# Mutating a nanobody against a Vibrio helix-turn-helix protein

The target is a helix-turn-helix domain-containing protein from the Vibrio harveyi group.

Target sequence: MGVDTAIRMGMAKEKLSSSDMAGRCGVVRSTVSRWVNGKTTPSQEQQKEMAEIFRVKYNSFGGVSIRKSKPTYLD

Starting nanobody, numbered sequentially rather than by an antibody scheme: QVQLQESGGGLVQAGGSLRLSCAASRSLDSGSVMNWYRQPPGMQRELVATITDRGKTYYADSVKGRFTISRDRARNTVYLQMNSLKPEDTGVYYCNAAVDSGDTDSDIRYWGQGTQVTVSS

In silico complex, binder last:
């Protein structure tokens, strides 16, 4: 699952608009638009923040991970 | 270039109030977002409050109901009213402006120098 798809799914689950996401992340709305359309990718720190907003574990958000097996050290 | 200058920090007893100000050296483009961040001692900087260009506000759960962000566009100034302060609110408070960067991965960001807030028990 791509990061853009994970963001769209998280926003749908939490019923958050692009404007809501912009405010919660402290970014301009056009930045959120670029993220959800796959034109740009949020930083690793922003993805961690979004995982908290969406109430999911970061290692399940968008598939961004360290290159070792998930079950052994990321939980 | 935009310069941001924070003021209003200081030492206050728990339960007290402070009002932080952030003055911008010039008007920002429409669609800009103004933020307050804080960095507690020995911890990473965290987003505290946001006010959008349209005046909508957002708060971290830890400050919701106690802090109020507001904006005076004529003076290019953003405020953070902090009530019912707790020792946990101690840290350096930074003003931040986010401006549309066009085709880059992130906003153009301007940061102030920070103002110390210390809440004693």
């Amino acid at each position: 699952m791509g990061v853009d798809t994970a963001i769209r799914m998280g926003m749908a689950k939490e019923k958050l608009s692009s404007s809501d996401m912009a405010g919660r992340c402290g970014v301009v709305r056009s930045t959120v638009s670029r993220w959800v359309n796959g034109k740009t990718t949020p930083s690793q720190e922003q993805q961690k923040e979004m995982a908290e907003i969406f109430r999911v574990k970061y290692n399940s958000f968008g598939g961004v991970s360290i290159r070792k097996s998930k079950p052994t050290y990321l939980d | 270039q935009v310069q941001l200058q924070e003021s209003g920090g200081g030492l206050v007893q728990a339960g007290g109030s402070l009002r932080l100000s952030c003055a911008a050296s010039r008007s920002l483009d429409s669609g800009s977002v103004m933020n307050w961040y804080r960095q507690p001692p020995g911890m990473q900087r965290e987003l505290v409050a946001t006010i959008t260009d349209r005046g909508k506000t957002y708060y971290a759960d830890s400050v919701k109901g106690r802090f109020t962000i507001s904006r005076d566009r004529a003076r290019n100034t953003v405020y953070l009213q902090m009530n019912s302060l707790k020792p946990e609110d101690t840290g350096v408070y930074y003003c931040n402006a986010a401006v549309d960067s066009g085709d880059t991965d992130s906003d153009i960001r301007y940061w102030g120098q920070g103002t110390q807030v210390t809440v004693s028990s």

All structures and outcomes here are computed predictions, and none has been tested in the lab.

## Step 1: N35S and T50Y

The binder's N35, in CDR1, and T50, in CDR2, rest against target G26 and G23 respectively, each hydrogen bonding to the glycine's backbone. Mutating them to serine and tyrosine is predicted to weaken binding greatly.

The nanobody no longer has a reliable placement. Glycine lets a partner approach closely, so there may be no room for a tyrosine ring, though the serine could also contribute. The starting design stays.

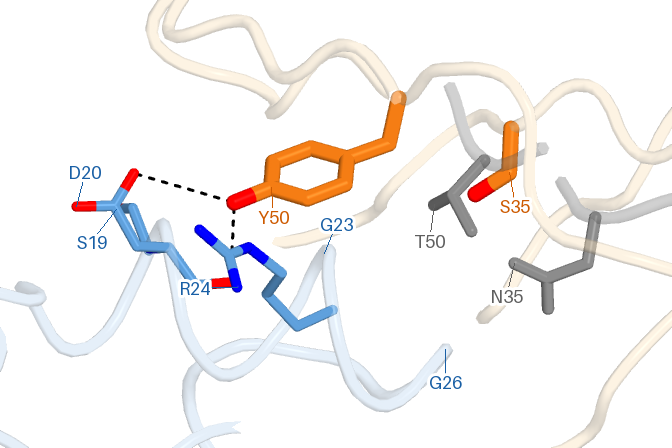
T50Y and N35S near target S19, D20, G23, R24 and G26, with old side chains gray, new ones orange and target residues blue. In every panel, a dashed line is a polar contact in that particular model; the text counts only contacts that most of the models share.

## Step 2: V99I and D107K

In the binder's CDR3, V99 only grazes target V28, while D107 lies against V27 and hydrogen bonds to the backbone of V28. With isoleucine and lysine in their places, the design comes out behind in the prediction and is dropped.

Its binding mode is uncertain. Lysine cannot accept a hydrogen bond as aspartate does, which is one possible cause.

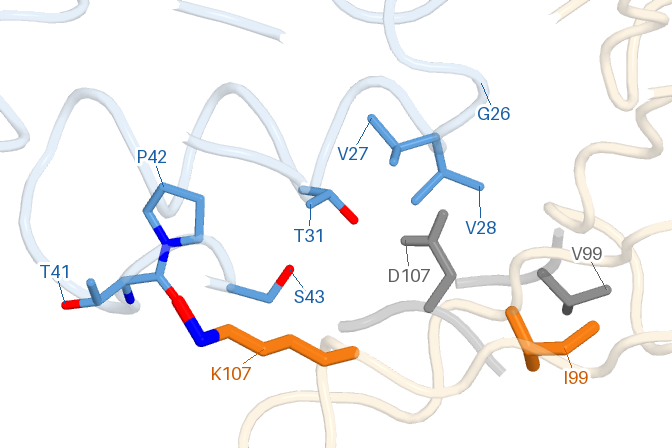
D107K and V99I, with target residues including V27, V28 and T31.

## Step 3: G102Y and D107N

Binder G102, whose backbone bonds to target R34, becomes tyrosine, and D107, beside target V27 and V28, becomes asparagine. The modelled interaction is about as strong as before, and neither mutation is kept.

The tyrosine finds no lasting partner, the asparagine touches and hydrogen bonds to target T31, and binder D105 leaves target T40. Gains and losses may roughly cancel.

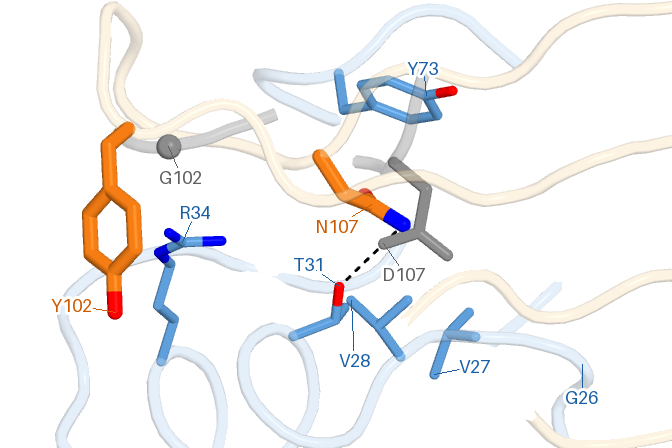
D107N and G102Y, with target residues including V27, V28, T31 and R34.

## Step 4: V33Q and R54S

Binder V33 covers target G26, V27 and V28, while binder R54 sits near another positive charge, target R29. The glutamine and serine variant is inferior by the score and is set aside.

No dependable complex emerges. Removing the arginine should ease repulsion, so the cost may lie in putting a longer, polar side chain on a nonpolar patch. The two effects are not separated.

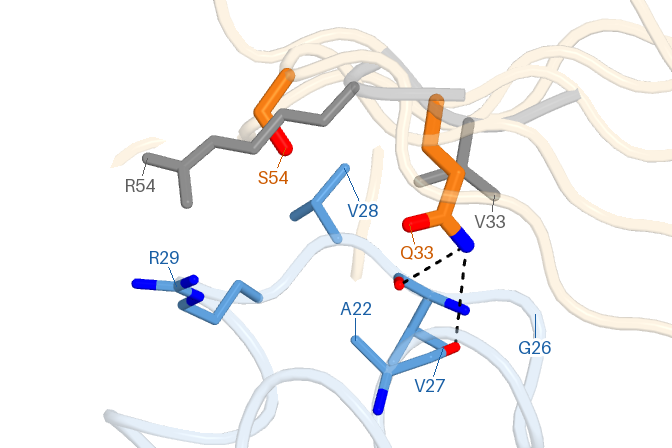
V33Q and R54S near target A22, G26, V27, V28 and R29.

## Step 5: D103Y

Binder D103, in CDR3, only brushes target T40. Tyrosine here leaves predicted binding essentially unchanged and is not adopted.

The ring makes no consistent contact, suggesting that this position lies outside the working interface.

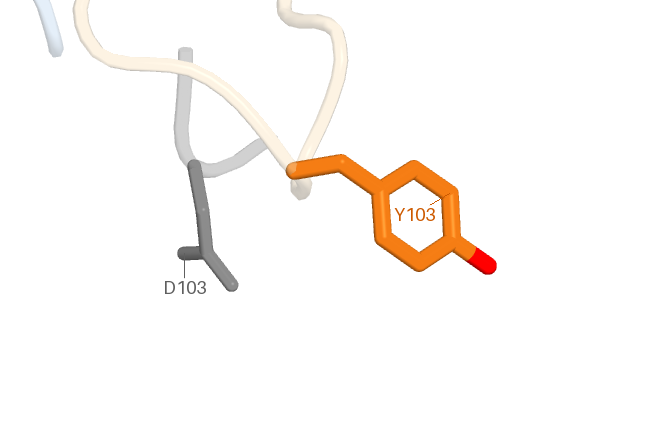
D103Y, with no target residue near enough to draw.

## Step 6: T50I and R109Q

Binder T50 and R109 hydrogen bond to the target backbone at G23 and G26, respectively. Swapping in isoleucine and glutamine is predicted to impair binding severely, so the starting design remains.

The variant cannot be placed with confidence. Isoleucine lacks threonine's hydroxyl and glutamine lacks arginine's reach, so either backbone bond, or both, may be lost.

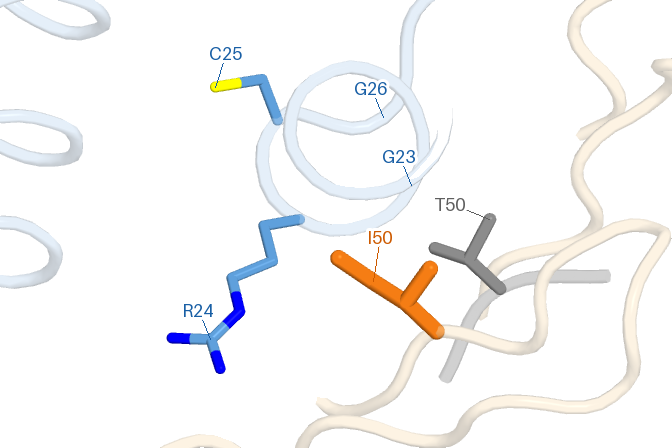
T50I beside target G23, R24, C25 and G26.

## Step 7: N35T

Binder N35, which touches target G26 and bonds to its backbone, now becomes threonine. The design comes out about level in the prediction and is not carried forward.

Threonine only skims G26, while binder D53 gains a salt bridge to target R29. The asparagine's hydrogen bond therefore seems dispensable, at least when another contact can compensate.

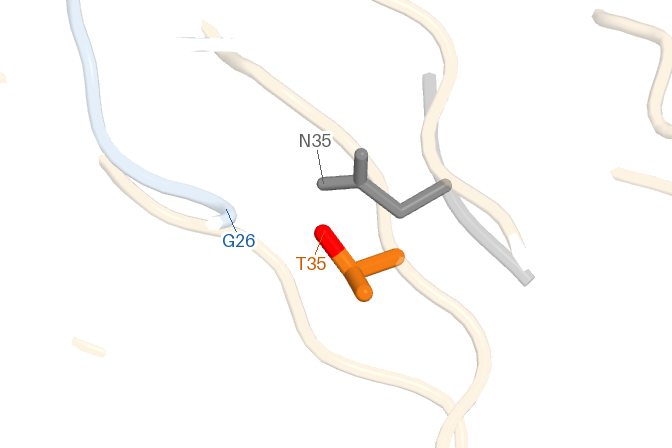
N35T next to target G26.

## Step 8: S32T and Y58R

Binder S32 lightly touches target V28. Binder Y58 spreads across target D20, G23 and R24 and hydrogen bonds to D20. With threonine and arginine at these positions, the modelled interaction gets much weaker, and both are discarded.

There is no trustworthy structure to inspect. Plausibly, the target helix loses a flat ring to lean on, and its R24 repels the incoming arginine.

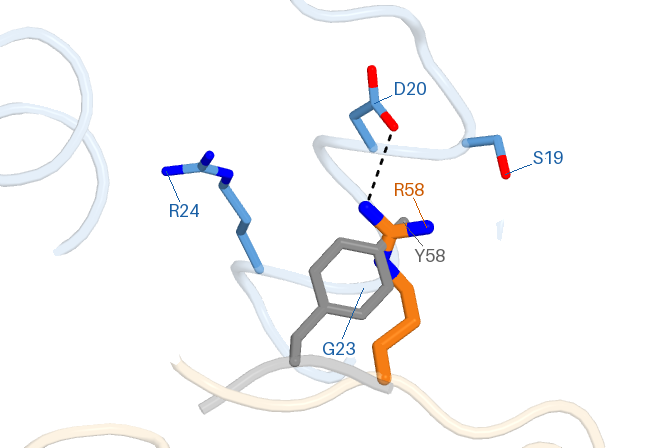
Y58R beside target S19, D20, G23 and R24.

## Step 9: G102P and S106R

Binder G102, with its backbone bond to target R34, becomes proline, and S106, which has no stable contact, becomes arginine. The pair is predicted to improve binding and gives the best design so far.

Both new residues merely graze R34. Binder D100 now rests on target V28, but D105 loses target T40 and D107 loses its bond to V28. These contacts do not readily explain the gain. Proline might help by stiffening CDR3, but its effect is not isolated.

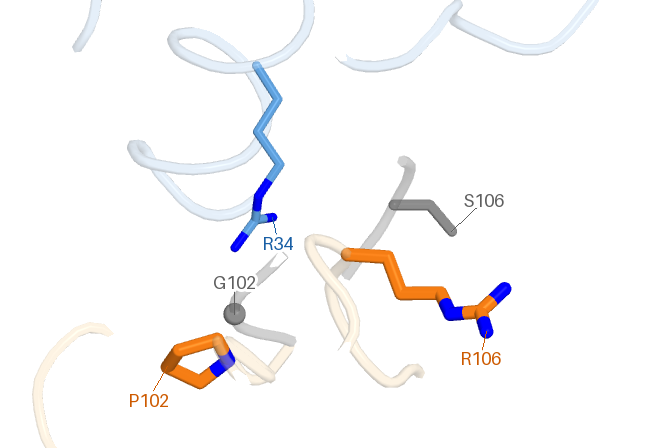
S106R and G102P near target R34, with the old binder laid onto the new pose.

## Step 10: D100W and D107L

Binder D100 touches target V28, hydrogen bonds to S30 and forms a salt bridge with R34. Binder D107 now only skims target V27, V28, T31 and R34. Tryptophan and leucine put the variant far behind the best design so far in the prediction, and it is dropped.

Its position on the target is unresolved. Neither hydrophobic side chain can pair with R34's charge, and tryptophan may also be too bulky.

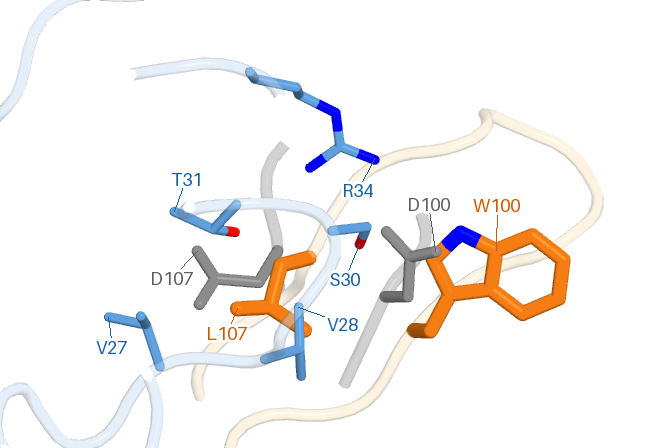
D100W and D107L laid onto the earlier design's pose, near target V27, V28, S30, T31 and R34.

## Step 11: N35K and R106K

Lysine replaces both binder N35, bonded to target G26, and binder R106, in slight contact with target R34. This is predicted to weaken binding sharply, so neither is kept.

No convincing arrangement is found. Since position 35 tolerates threonine, lysine's length and charge are likelier problems there than the missing bond. The change at 106 may add to the loss.

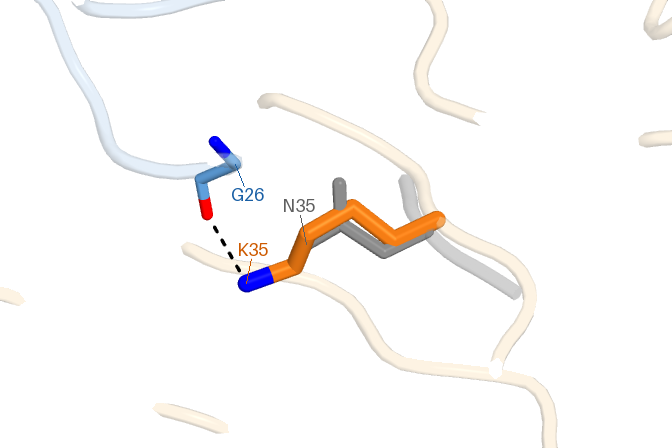
N35K next to target G26.

## Step 12: D107E

Binder D107, loosely touching target V27, V28, T31 and R34, grows by one methylene group to glutamate. The modelled interaction gets much stronger, making this the best design so far.

E107 lies against target V27, V28 and D75. It hydrogen bonds to the V28 backbone, to T31 and, through its own backbone, to D75. Binder D105 loses a backbone bond to target R34. The charge is unchanged, so reach is the likely reason: glutamate bonds to V28 and T31 together, where aspartate and asparagine each manage at most one.

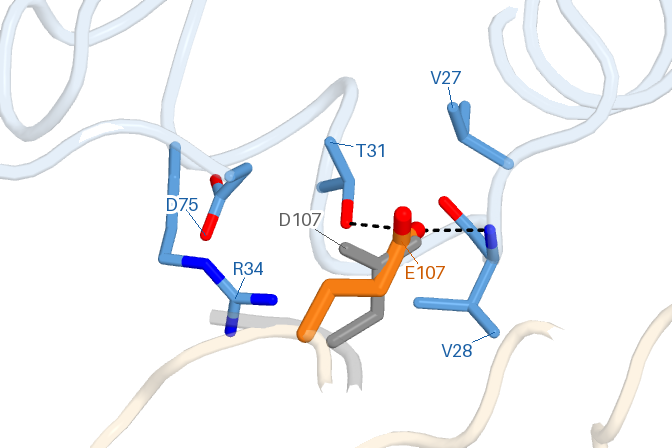
D107E among target V27, V28, T31, R34 and D75.

## Step 13: R106N

In the best design so far, binder R106 leans on target Y73 and hydrogen bonds to the backbone of L74. The asparagine variant is inferior by the score, so arginine stays.

N106 makes only glancing contact with target R34 and T40. Binder D105 trades salt bridges with target R34 and K39 for a backbone bond to R34, and binder Y58 regains its bond to target D20. The shorter side chain probably cannot reach the target's tail and may let the loop shift.

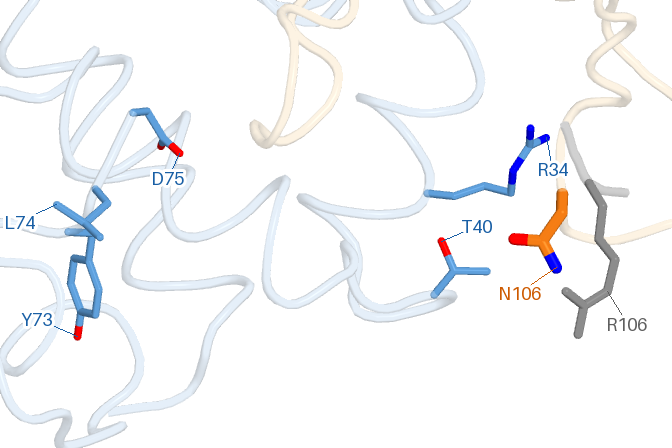
R106N with target R34, T40, Y73, L74 and D75.

## Step 14: D29F and T104R

Neither binder D29, in CDR1, nor T104, in CDR3, holds a steady contact with the target. Changing them to phenylalanine and arginine is predicted to strengthen binding, and both are carried forward.

F29 finds no regular partner, while R104 bonds through its backbone to target R34. Binder Y58 recovers its bond to target D20, and E107 settles against target T31. Meanwhile, binder D100 leaves target V28, and D105 loses its salt bridges to target R34 and K39. A better-seated CDR3 could explain the gain, but neither mutation can be credited alone.

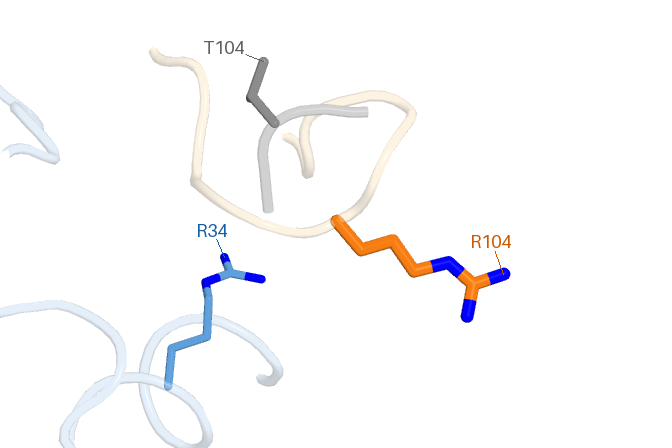
T104R near target R34, with the old binder laid onto the new pose.

## Step 15: Y58N and E107Y

Binder Y58 covers target D20, G23 and R24, and binder E107 holds target V27, V28 and T31, both through packing and hydrogen bonds. Asparagine and tyrosine in their places are predicted to impair binding greatly and are not retained.

The complex becomes too uncertain to read. Asparagine probably covers less of the helix, while tyrosine is unlikely to reproduce the carboxylate's hydrogen bonds.

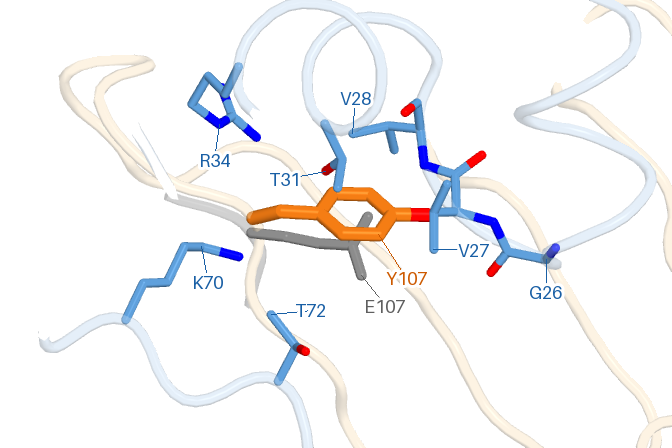
E107Y laid onto the earlier design's pose, with target residues including V27, V28, T31 and R34.

## Step 16: D100L and R106P

Binder D100, which bonds to target S30 and pairs with R34, becomes leucine. Binder R106, now just brushing R34, becomes proline. The variant comes out far behind in the prediction and is discarded.

It has no well-defined binding mode. As in step 10, a hydrophobic residue removes the acid facing R34, though proline could also distort the loop.

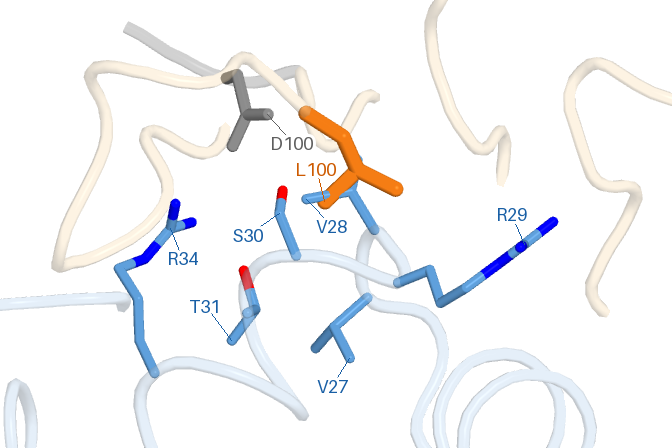
D100L laid onto the earlier design's pose, with target residues including V28, S30, T31 and R34.

## What this target wants from a binder

The overall best design comes from step 14 and carries D29F, G102P, T104R, S106R and D107E. It is predicted to bind far better than the start, with a confidently modelled interface.

Final sequence: QVQLQESGGGLVQAGGSLRLSCAASRSLFSGSVMNWYRQPPGMQRELVATITDRGKTYYADSVKGRFTISRDRARNTVYLQMNSLKPEDTGVYYCNAAVDSPDRDREIRYWGQGTQVTVSS

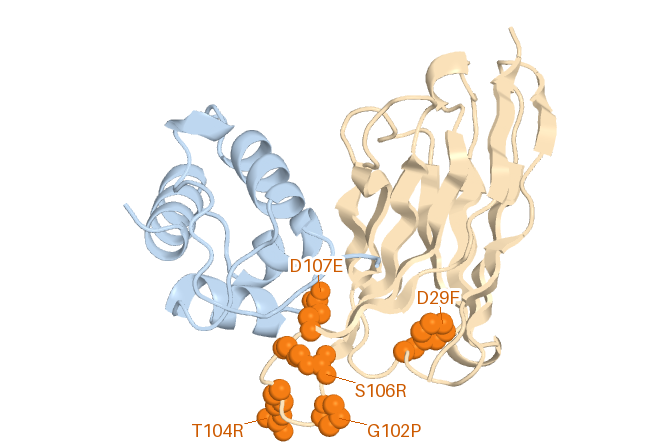
The final complex, with the target pale blue, the binder pale orange and side chains that differ from the start as orange spheres.

The predictions favor a close fit along target D20 to R34. On the binder, that means a small hydrophobic V33 over target G26 to V28, compact polar residues at 35 and 50 against the glycines, and an aromatic Y58 across target D20, G23 and R24. In support, binder R109 bonds to the target's G26 backbone, L47 touches target C25, and K56 and R45 form salt bridges with target D20 and E45.

In CDR3, they favor two acids: D100 facing target S30 and R34, and E107 reaching both the target's V28 backbone and T31. That glutamate is the clearest gain from a single mutation. Arginine is also preferred to asparagine at binder position 106, while 103 accepts tyrosine with little effect.

They argue against lysine at binder position 35, glutamine at 33, larger hydrophobic residues at 50, loss of the ring at 58, and hydrophobic replacements for either acid. These warnings all come from paired mutations, so each is an inference about its position.